The target is an ABM domain-containing protein from Sutterellaceae.

Target sequence: MADVVVLLEVTLLDGQKDGFLAKAEQIQFHLAHVPGFVRAERFQSVSEPNKVLSLSVWKDNESVKAFLTSQEHRKAQRESMEGVFSDYRITVASADRVFSPHEHH

Starting minibinder sequence: MSVEELKEAVAKKIEEIFKDDPILQFPQYKIFTIQIGSAIAAGFSDEELKKLLRDILKDLEEVKKEYEKAKAQQ

Folding the sequences together gives this model.
Amino acid sequence: MADVVVLLEVTLLDGQKDGFLAKAEQIQFHLAHVPGFVRAERFQSVSEPNKVLSLSVWKDNESVKAFLTSQEHRKAQRESMEGVFSDYRITVASADRVFSPHEHH
Amino acid sequence: MSVEELKEAVAKKIEEIFKDDPILQFPQYKIFTIQIGSAIAAGFSDEELKKLLRDILKDLEEVKKEYEKAKAQQ
């Protein structure tokens, strides 16, 4: 069973990154209760100061679809109100192989 | 209704609710574009997209009521 990785690349308008990251923290807080959610983390681009990558990992695509349609998620997004970005890219991919040096033998 | 007709209906609804408040309107539209973009990226069928869009329209009816109530209390 392959994990599903969701990547959201967001290019923010100048001065909007801190507000965006604060709201992304609120959304991540809700994720702890979502079936099939594994983990999430956000990264800042080294080369593009206004670009953020949001990574999340899910058990399967059905979990991703259920999350995207949930009323709770839609409400949380709507209440965050500060989607001030110039561009975005969304990638959904199945992980073929995963290795971590701290996994069991 | 088609996916494109429903998308247009959502956009028009946001514009109607927040016609006097562009500072509130712009973020709502941006959030809508991510909701649909994410669904497309996750491989939603046309029927799944239509259902999501109808659910968003229902959400906006509640948003309208809440916005109008808050505005009247000022």
């Amino acid at each position: 069973m392959a994990d599903v990785v969701v990547l959201l690349e967001v290019t923010l308008l100048d001065g909007q990154k801190d507000g965006f990251l604060a709201k992304a923290e609120q959304i991540q807080f809700h994720l702890a209760h979502v079936p099939g959610f594994v983990r999430a983390e956000r990264f800042q681009s080294v080369s593009e100061p206004n670009k953020v990558l949001s990574l999340s990992v899910w058990k399967d695509n059905e979990s991703v679809k259920a999350f995207l349609t949930s009323q709770e998620h839609r409400k949380a997004q709507r209440e965050s109100m500060e989607g001030v970005f110039s561009d975005y890219r969304i990638t959904v991919a199945s992980a073929d192989r995963v290795f971590s040096p701290h996994e069991h033998h | 209704m088609s996916v494109e007709e429903l998308k247009e209906a959502v956009a028009k609804k946001i514009e109607e609710i927040f016609k006097d408040d562009p500072i509130l309107q712009f973020p709502q539209y941006k959030i809508f574009t991510i909701q649909i973009g994410s669904a497309i990226a996750a491989g939603f069928s046309d029927e799944e997209l239509k259902k999501l869009l109808r659910d968003i329209l229902k959400d906006l009816e509640e948003v309208k009521k809440e916005y109008e109530k808050a505005k009247a209390q000022q």

All the structures and binding effects described here are computed predictions, not measurements.

The first trial is I34D, in the binder's second helix, and the variant is predicted to bind the target far worse. Ile34 rests against two aromatic target residues, Phe85 and Tyr88. Aspartate still touches Tyr88 and hydrogen-bonds to it, but loses Phe85, and binder Lys30 loses its bond to the Phe85 backbone. A new hydrogen bond probably cannot repay the cost of putting a charge in such greasy surroundings. The starting sequence remains the working design, the one on which the next mutation is made.

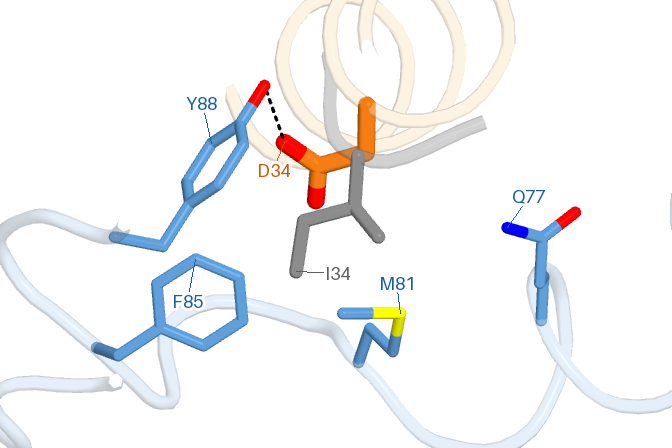
I34D beside target Gln77, Met81, Phe85 and Tyr88, with the old side chain in gray, the new one in orange and target residues in blue. In every panel, a dashed line is a polar contact in that particular model; a bond that most other predictions lack is treated as absent in the text.

Next to the working design, the P27Q variant is predicted to bind about equally well. Pro27, in helix 2, only grazes target Met81, Glu82 and Gly83, while glutamine settles against Gly83. Binder Gln28 and Ile31 also pick up contacts with Glu82, and the binder's Thr33 side chain hydrogen-bonds to target Tyr88. These additions bring no clear benefit, so proline stays.

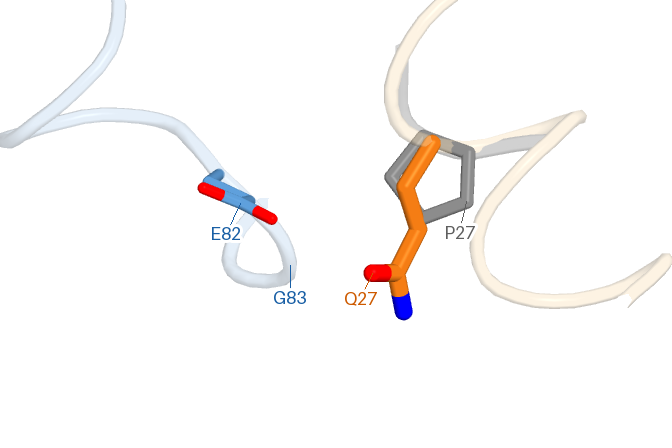
P27Q near target Glu82 and Gly83, with the old binder overlaid on the new pose.

Computed against the working design, D55E in helix 3 is flat for binding. Asp55 hardly reaches target Arg74, and glutamate, one carbon longer, forms a salt bridge with it. The attraction may be offset by the cost of shedding water and holding two flexible side chains still. The mutation is not kept.

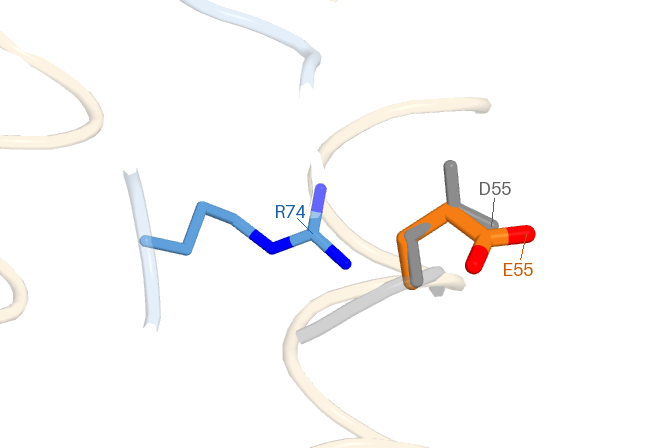
D55E and target Arg74.

The T33V/S38R/F44L variant is expected to bind the target far worse. In helix 2, Val33 touches target Tyr88 but lacks threonine's backbone hydrogen bond to it, while Arg38 keeps serine's contact with target Leu68 and reaches on to Ile90 and Gln77. In the binder's following loop, Phe44 lies across target Lys65, Leu68 and Thr69, and leucine retains only Lys65. The lost bond, a crowded arginine or the smaller loop residue could each be responsible. All three mutations are dropped.

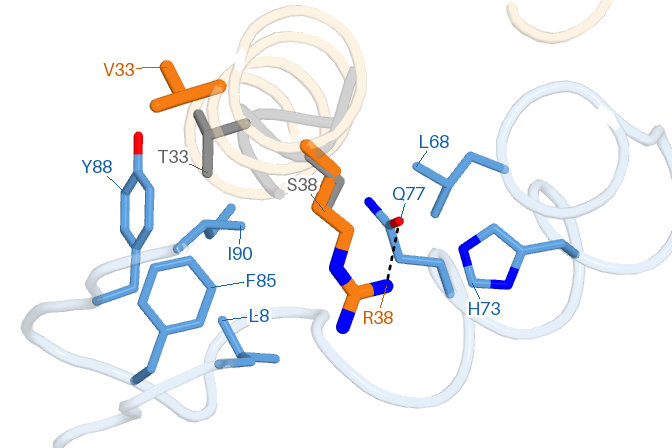
S38R and T33V among target residues including Leu68, Gln77, Tyr88 and Ile90.

Compared with the working design, the Q35T variant binds worse in the prediction. Gln35, in helix 2, hydrogen-bonds to target Gln77, and so does threonine, so the contacts do not explain the loss. One possibility is that threonine, which branches close to the backbone, suits the helix less well. Glutamine stays.

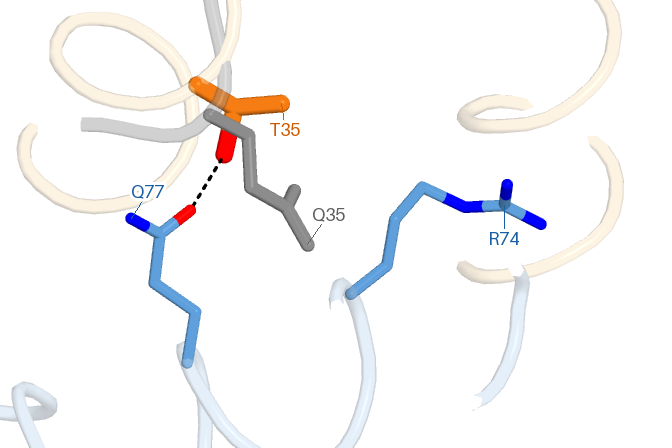
Q35T beside target Arg74 and Gln77.

For E48D, the computed effect on binding is negative. Glu48, in helix 3, forms a salt bridge with Lys65 on a target helix, whereas aspartate makes no lasting contact with the target. The charge is the same, so the likely problem is that the shorter side chain cannot reach its partner. The working design keeps glutamate.

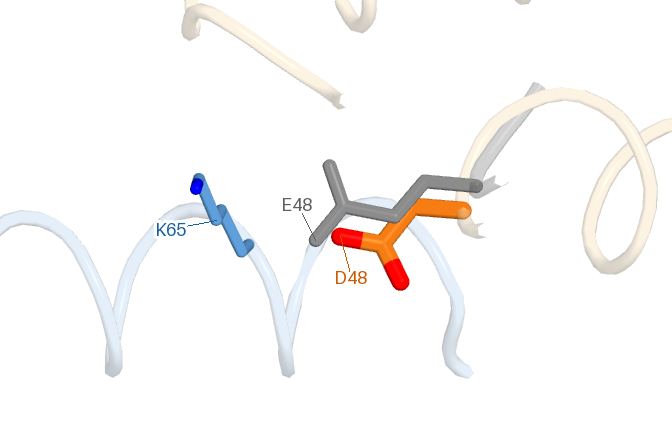
E48D and target Lys65.

The A39Y variant is predicted to bind much more weakly. Ala39, in helix 2, just brushes target Leu68. Tyrosine makes fuller contact with it, and binder Gln28 and Lys30 gain hydrogen bonds to target Glu82 and the Ser86 backbone, respectively. Those gains do not account for the drop, though the ring may be too bulky for the space alanine occupies. The mutation is discarded.

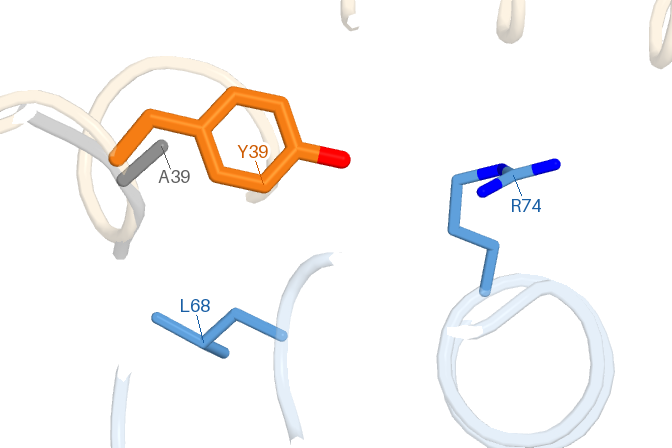
A39Y with target Leu68 and Arg74.

Next to the working design, the T33S variant is predicted to bind better. Serine keeps this helix 2 position's backbone hydrogen bond to Tyr88, on a target strand, and adds one through its side chain. Binder Lys30 moves its bond from the backbone of target Phe85 to that of Ser86, and binder Gln28 and Ile31 engage target Glu82. Several of these contacts also appeared with P27Q to no benefit, so they are unlikely to be the whole story. Removing threonine's methyl group may let the helix sit more comfortably against the strand. T33S joins the working design.

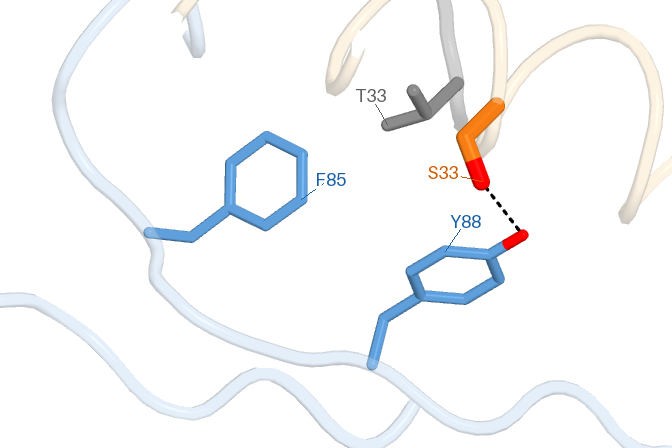
T33S next to target Phe85 and Tyr88.

Computed against this updated design, K30Y/S33W/A42L is strongly negative for binding. All three original residues lie in helix 2 and make hydrogen bonds to the target: Lys30 to the Ser86 backbone, Ser33 to Tyr88, and Ala42, through its own backbone, to Asn61. The variant cannot be placed reliably on the target, so its contacts are unknown. Tryptophan at a position where serine outdid threonine is a reasonable suspect, but the trial does not isolate it. None of the three is kept.

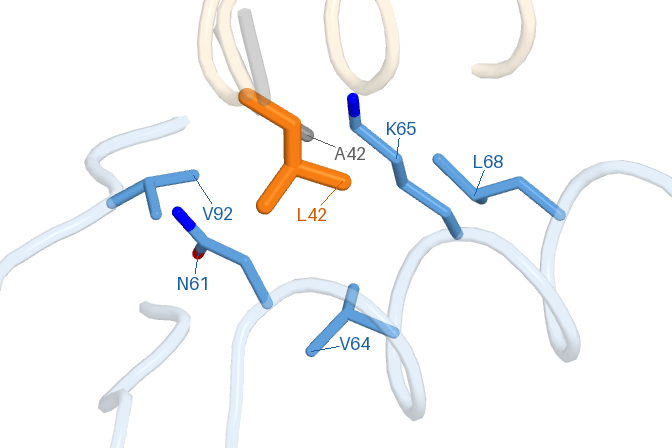
A42L with target Asn61, Val64, Lys65, Leu68 and Val92.

The F44T/D55H/V63I variant is expected to bind far worse. In helix 3, little changes: His55 skims target Arg74 as aspartate did, and Ile63 leans on target Arg78 as valine did. In the loop, however, Thr44 gives up nearly all of phenylalanine's contact with target Lys65, Leu68 and Thr69. Lys65 also loses its hydrogen bond with the backbone of binder Gly43 and its salt bridge with binder Glu48. That points toward the missing ring, without clearing the other mutations. The working design is unchanged.

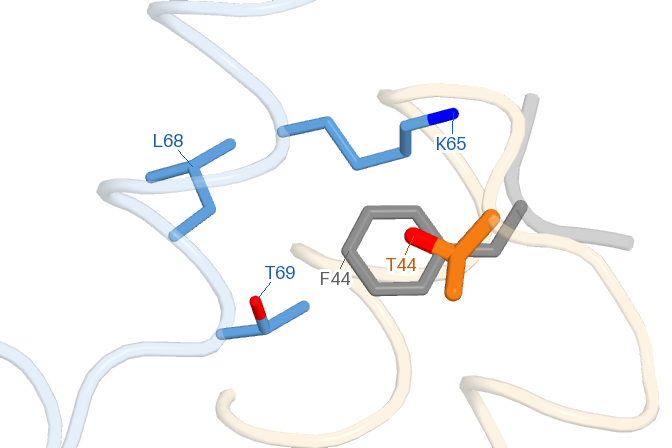
F44T beside target Lys65, Leu68 and Thr69.

Set beside the working design, the F26R/K30L/I40R variant has about the same predicted affinity. Positions 26 and 40, both in helix 2, make no consistent contact with the target before or after, which may be why they accept arginine. Leu30 keeps lysine's contact with target Phe85 but cannot hydrogen-bond to the Ser86 backbone. Binder Glu48 also ends up near the similarly charged target Glu62. With no net gain, the mutations are left behind.

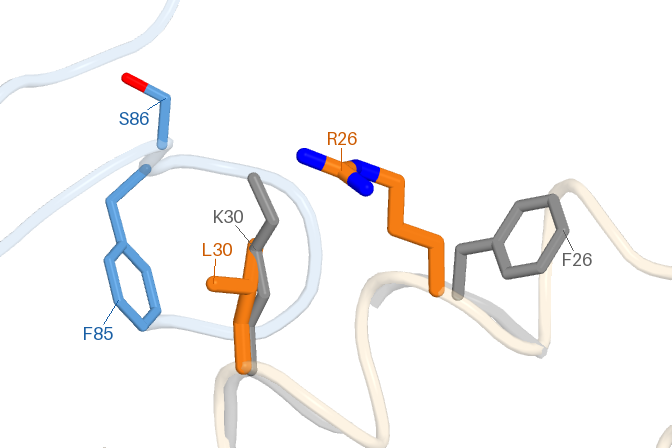
K30L and F26R, shown with target Phe85 and Ser86.

The computed outcome for G37M is neutral for binding. Gly37, in helix 2, has only glancing contact with target Tyr88 and Ile90. Methionine lies against Tyr88, but binder Ile34 loses target Phe85 and binder Ala41 loses target Ile90. The larger side chain seems to trade its neighbors' contacts for its own, and glycine stays.

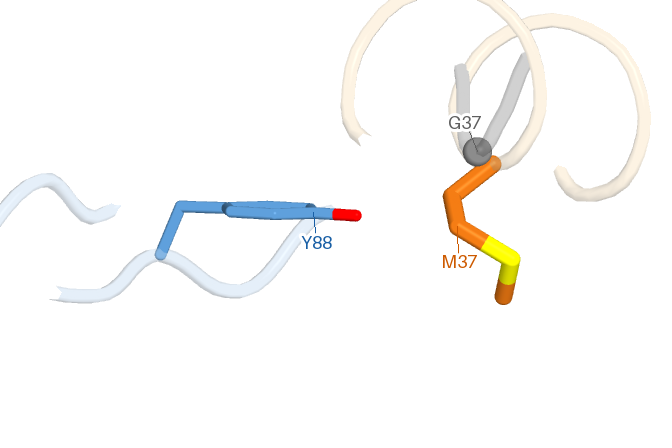
G37M and target Tyr88.

The K30L variant, with no accompanying mutations, is predicted to bind about as well as the working design. Leucine gives up the hydrogen bond to the target's Ser86 backbone and lies along Phe85, Ser86 and Tyr88. Binder Pro27 and Gln28 lose contacts with target Gly83 and Arg78, respectively. Lysine's charged tip therefore looks dispensable, perhaps because either side chain offers Phe85 a hydrocarbon surface. Lys30 remains.

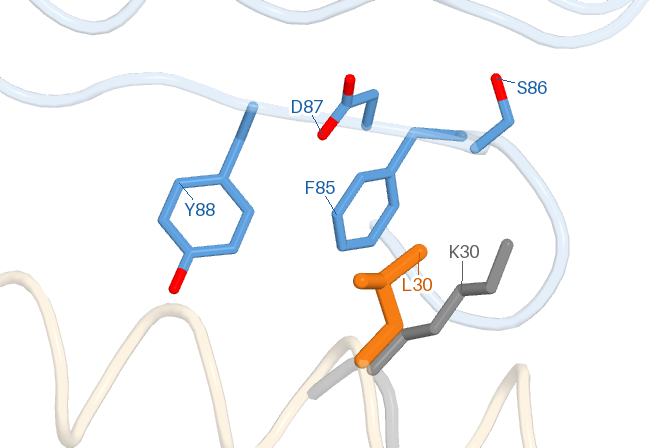
K30L along target Phe85, Ser86, Asp87 and Tyr88.

Next to the working design, the L24R/Q28H/I34L variant is predicted to bind better. All three positions are in helix 2. Leu24 had no stable target contact, but arginine lies against Glu82 in a target loop and forms a salt bridge with it. His28 keeps glutamine's hydrogen bond to Glu82 and drops the one to target Arg78. Leu34 holds on to target Phe85 and Tyr88 while giving up Leu8 and Met81.

Elsewhere, binder Pro27 now touches Glu82, and binder Asp59 gains a salt bridge with Arg78. Closer engagement of the acidic Glu82 is a plausible source of the improvement, though no single mutation can be credited. All three join T33S in the working design.

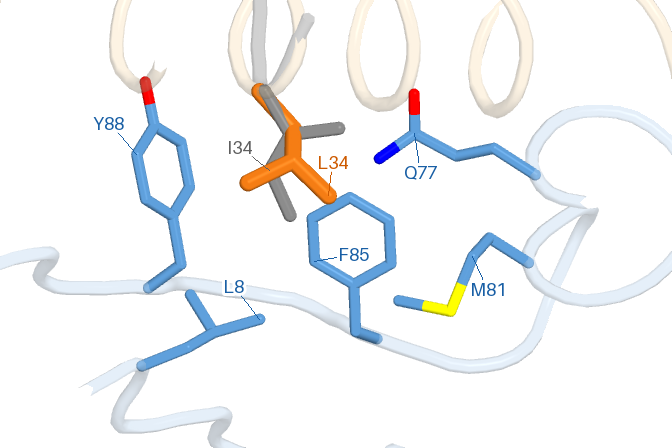
I34L among target Leu8, Gln77, Met81, Phe85 and Tyr88.

Computed against the new working design, L34W is sharply negative for binding. Tryptophan keeps leucine's contacts with target Phe85 and Tyr88 and adds Leu8, Val10 and Met81, while binder Gln35 gains a hydrogen bond to target Gln77. Touching more residues need not mean fitting better, and the large, rigid ring probably overfills the site. Together with I34D, this suggests that position 34 needs a hydrophobic side chain of moderate size. Leucine stays.

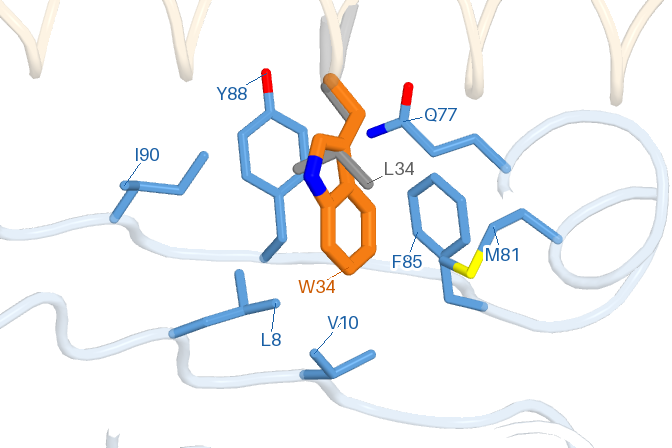
L34W with target residues including Leu8, Val10, Met81, Phe85 and Tyr88.

The A42L variant is expected to bind the target worse. At the end of helix 2, leucine preserves alanine's backbone hydrogen bond to target Asn61 and adds hydrophobic contact with Val64 and Val92. However, binder Gly43 loses its backbone bond to target Lys65, and distant binder Arg24 loses its salt bridge with target Glu82. Extra bulk at one end of the helix may shift how the whole helix sits. Alanine is retained.

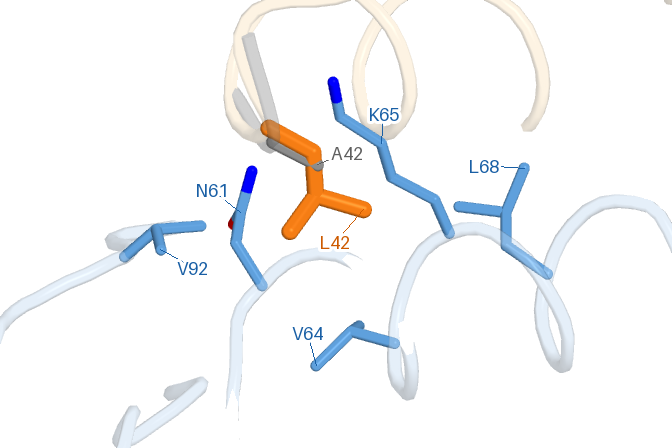
A42L near target Asn61, Val64, Lys65, Leu68 and Val92.

Relative to the working design, the R24K variant binds about equally well in the prediction. Lysine keeps the salt bridge with target Glu82 without lying against it as closely as arginine does. That extra contact appears to matter little, and either positive residue seems to serve. Arginine stays.

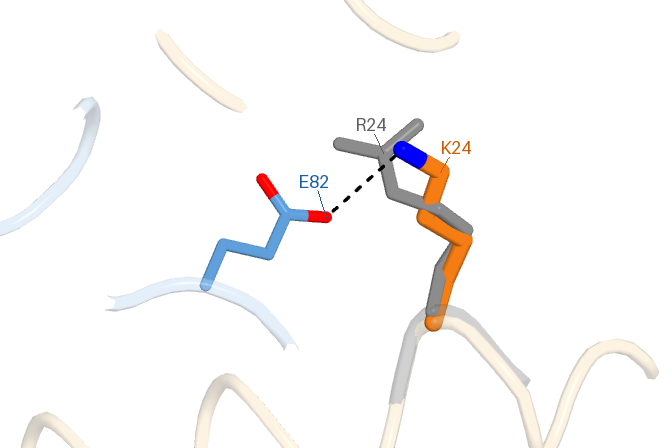
R24K and target Glu82.

For Q35D/A41I/L52D, the computed effect on binding is a large loss. In the working design, Gln35 sits at the edge of target Arg74 and Gln77, Ala41 rests on target Ile90, and Leu52 in helix 3 lightly contacts target Leu68, Thr69 and Arg74. No dependable bound arrangement emerges for the variant. The aspartates might be partly buried or weaken the binder's helices, and isoleucine might crowd Ile90, but these possibilities cannot be separated. The mutations are dropped.

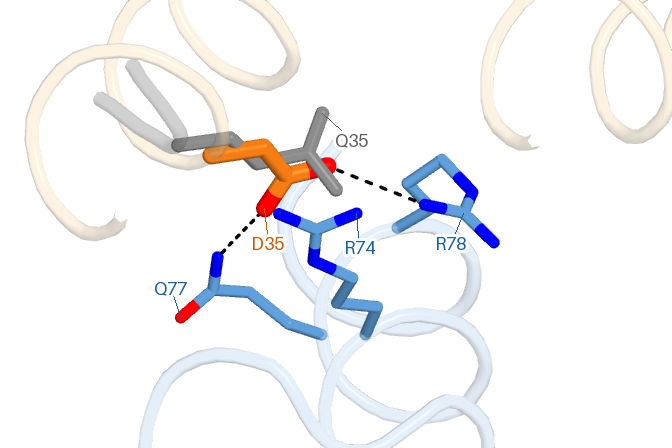
Q35D with target Arg74, Gln77 and Arg78.

The Q35T variant, made this time on the current working design, is predicted to bind worse. Here Gln35 makes only marginal contact with target Arg74 and Gln77, while threonine forms a hydrogen bond to Gln77. Binder Lys30 gains a bond to the target's Phe85 backbone, but binder Glu48 and Asp55 lose close contact with target Lys65 and Arg74, respectively. Threonine has now fallen short in two backgrounds despite bonding to Gln77, which suggests that shape or helix preference matters more than that bond. Glutamine remains.

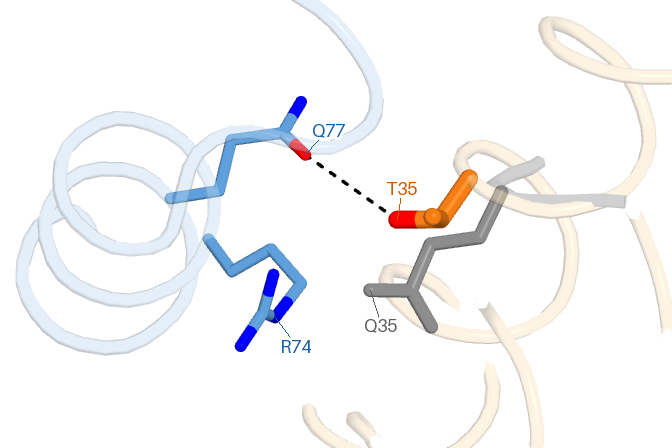
Q35T alongside target Arg74 and Gln77.

The best design overall carries L24R/Q28H/T33S/I34L. It is predicted to bind far better than the starting minibinder, and its interface is modelled with confidence.

Final sequence: MSVEELKEAVAKKIEEIFKDDPIRQFPHYKIFSLQIGSAIAAGFSDEELKKLLRDILKDLEEVKKEYEKAKAQQ

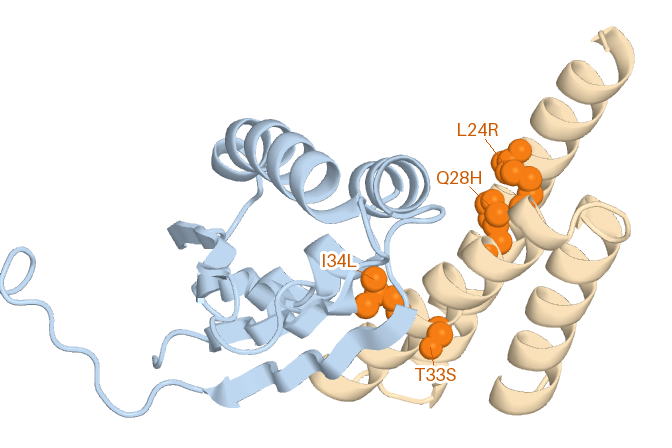
The whole final complex, with the target in pale blue, the binder in pale orange and the side chains that differ from the start as orange spheres.

Against this target, the predictions favor a binder whose second helix fits closely along Phe85, Tyr88 and Ile90. Binder position 34 does best with a medium hydrophobic residue, leucine or isoleucine, against the two aromatic rings. Position 33 prefers a small serine that hydrogen-bonds to Tyr88, the only improvement traced to a single mutation. Position 30 can meet Phe85 with lysine or leucine. Around target Glu82, the favored design has arginine at 24, where lysine also serves, and histidine at 28, although their benefit is seen only together with Leu34.

Along the target's helices, the predictions favor keeping binder Glu48, which is long enough to reach target Lys65, and binder Gln35 near target Gln77. Binder Phe44 probably matters as a cover for target Lys65, Leu68 and Thr69, though it is only ever replaced alongside other mutations. Binder Ile31 touches target Arg78, Met81 and Glu82, and binder Asp59 pairs with target Arg74 and Arg78, but neither position is tested.

The changes to avoid in the binder, by these predictions, are aspartate or tryptophan at 34, threonine at 35, a shorter acid at 48, and bulky replacements for the alanines at 39 and 42. Several of these add contacts and still weaken predicted binding, so this surface appears to reward side chains that fit the available space more than those that simply touch more of it.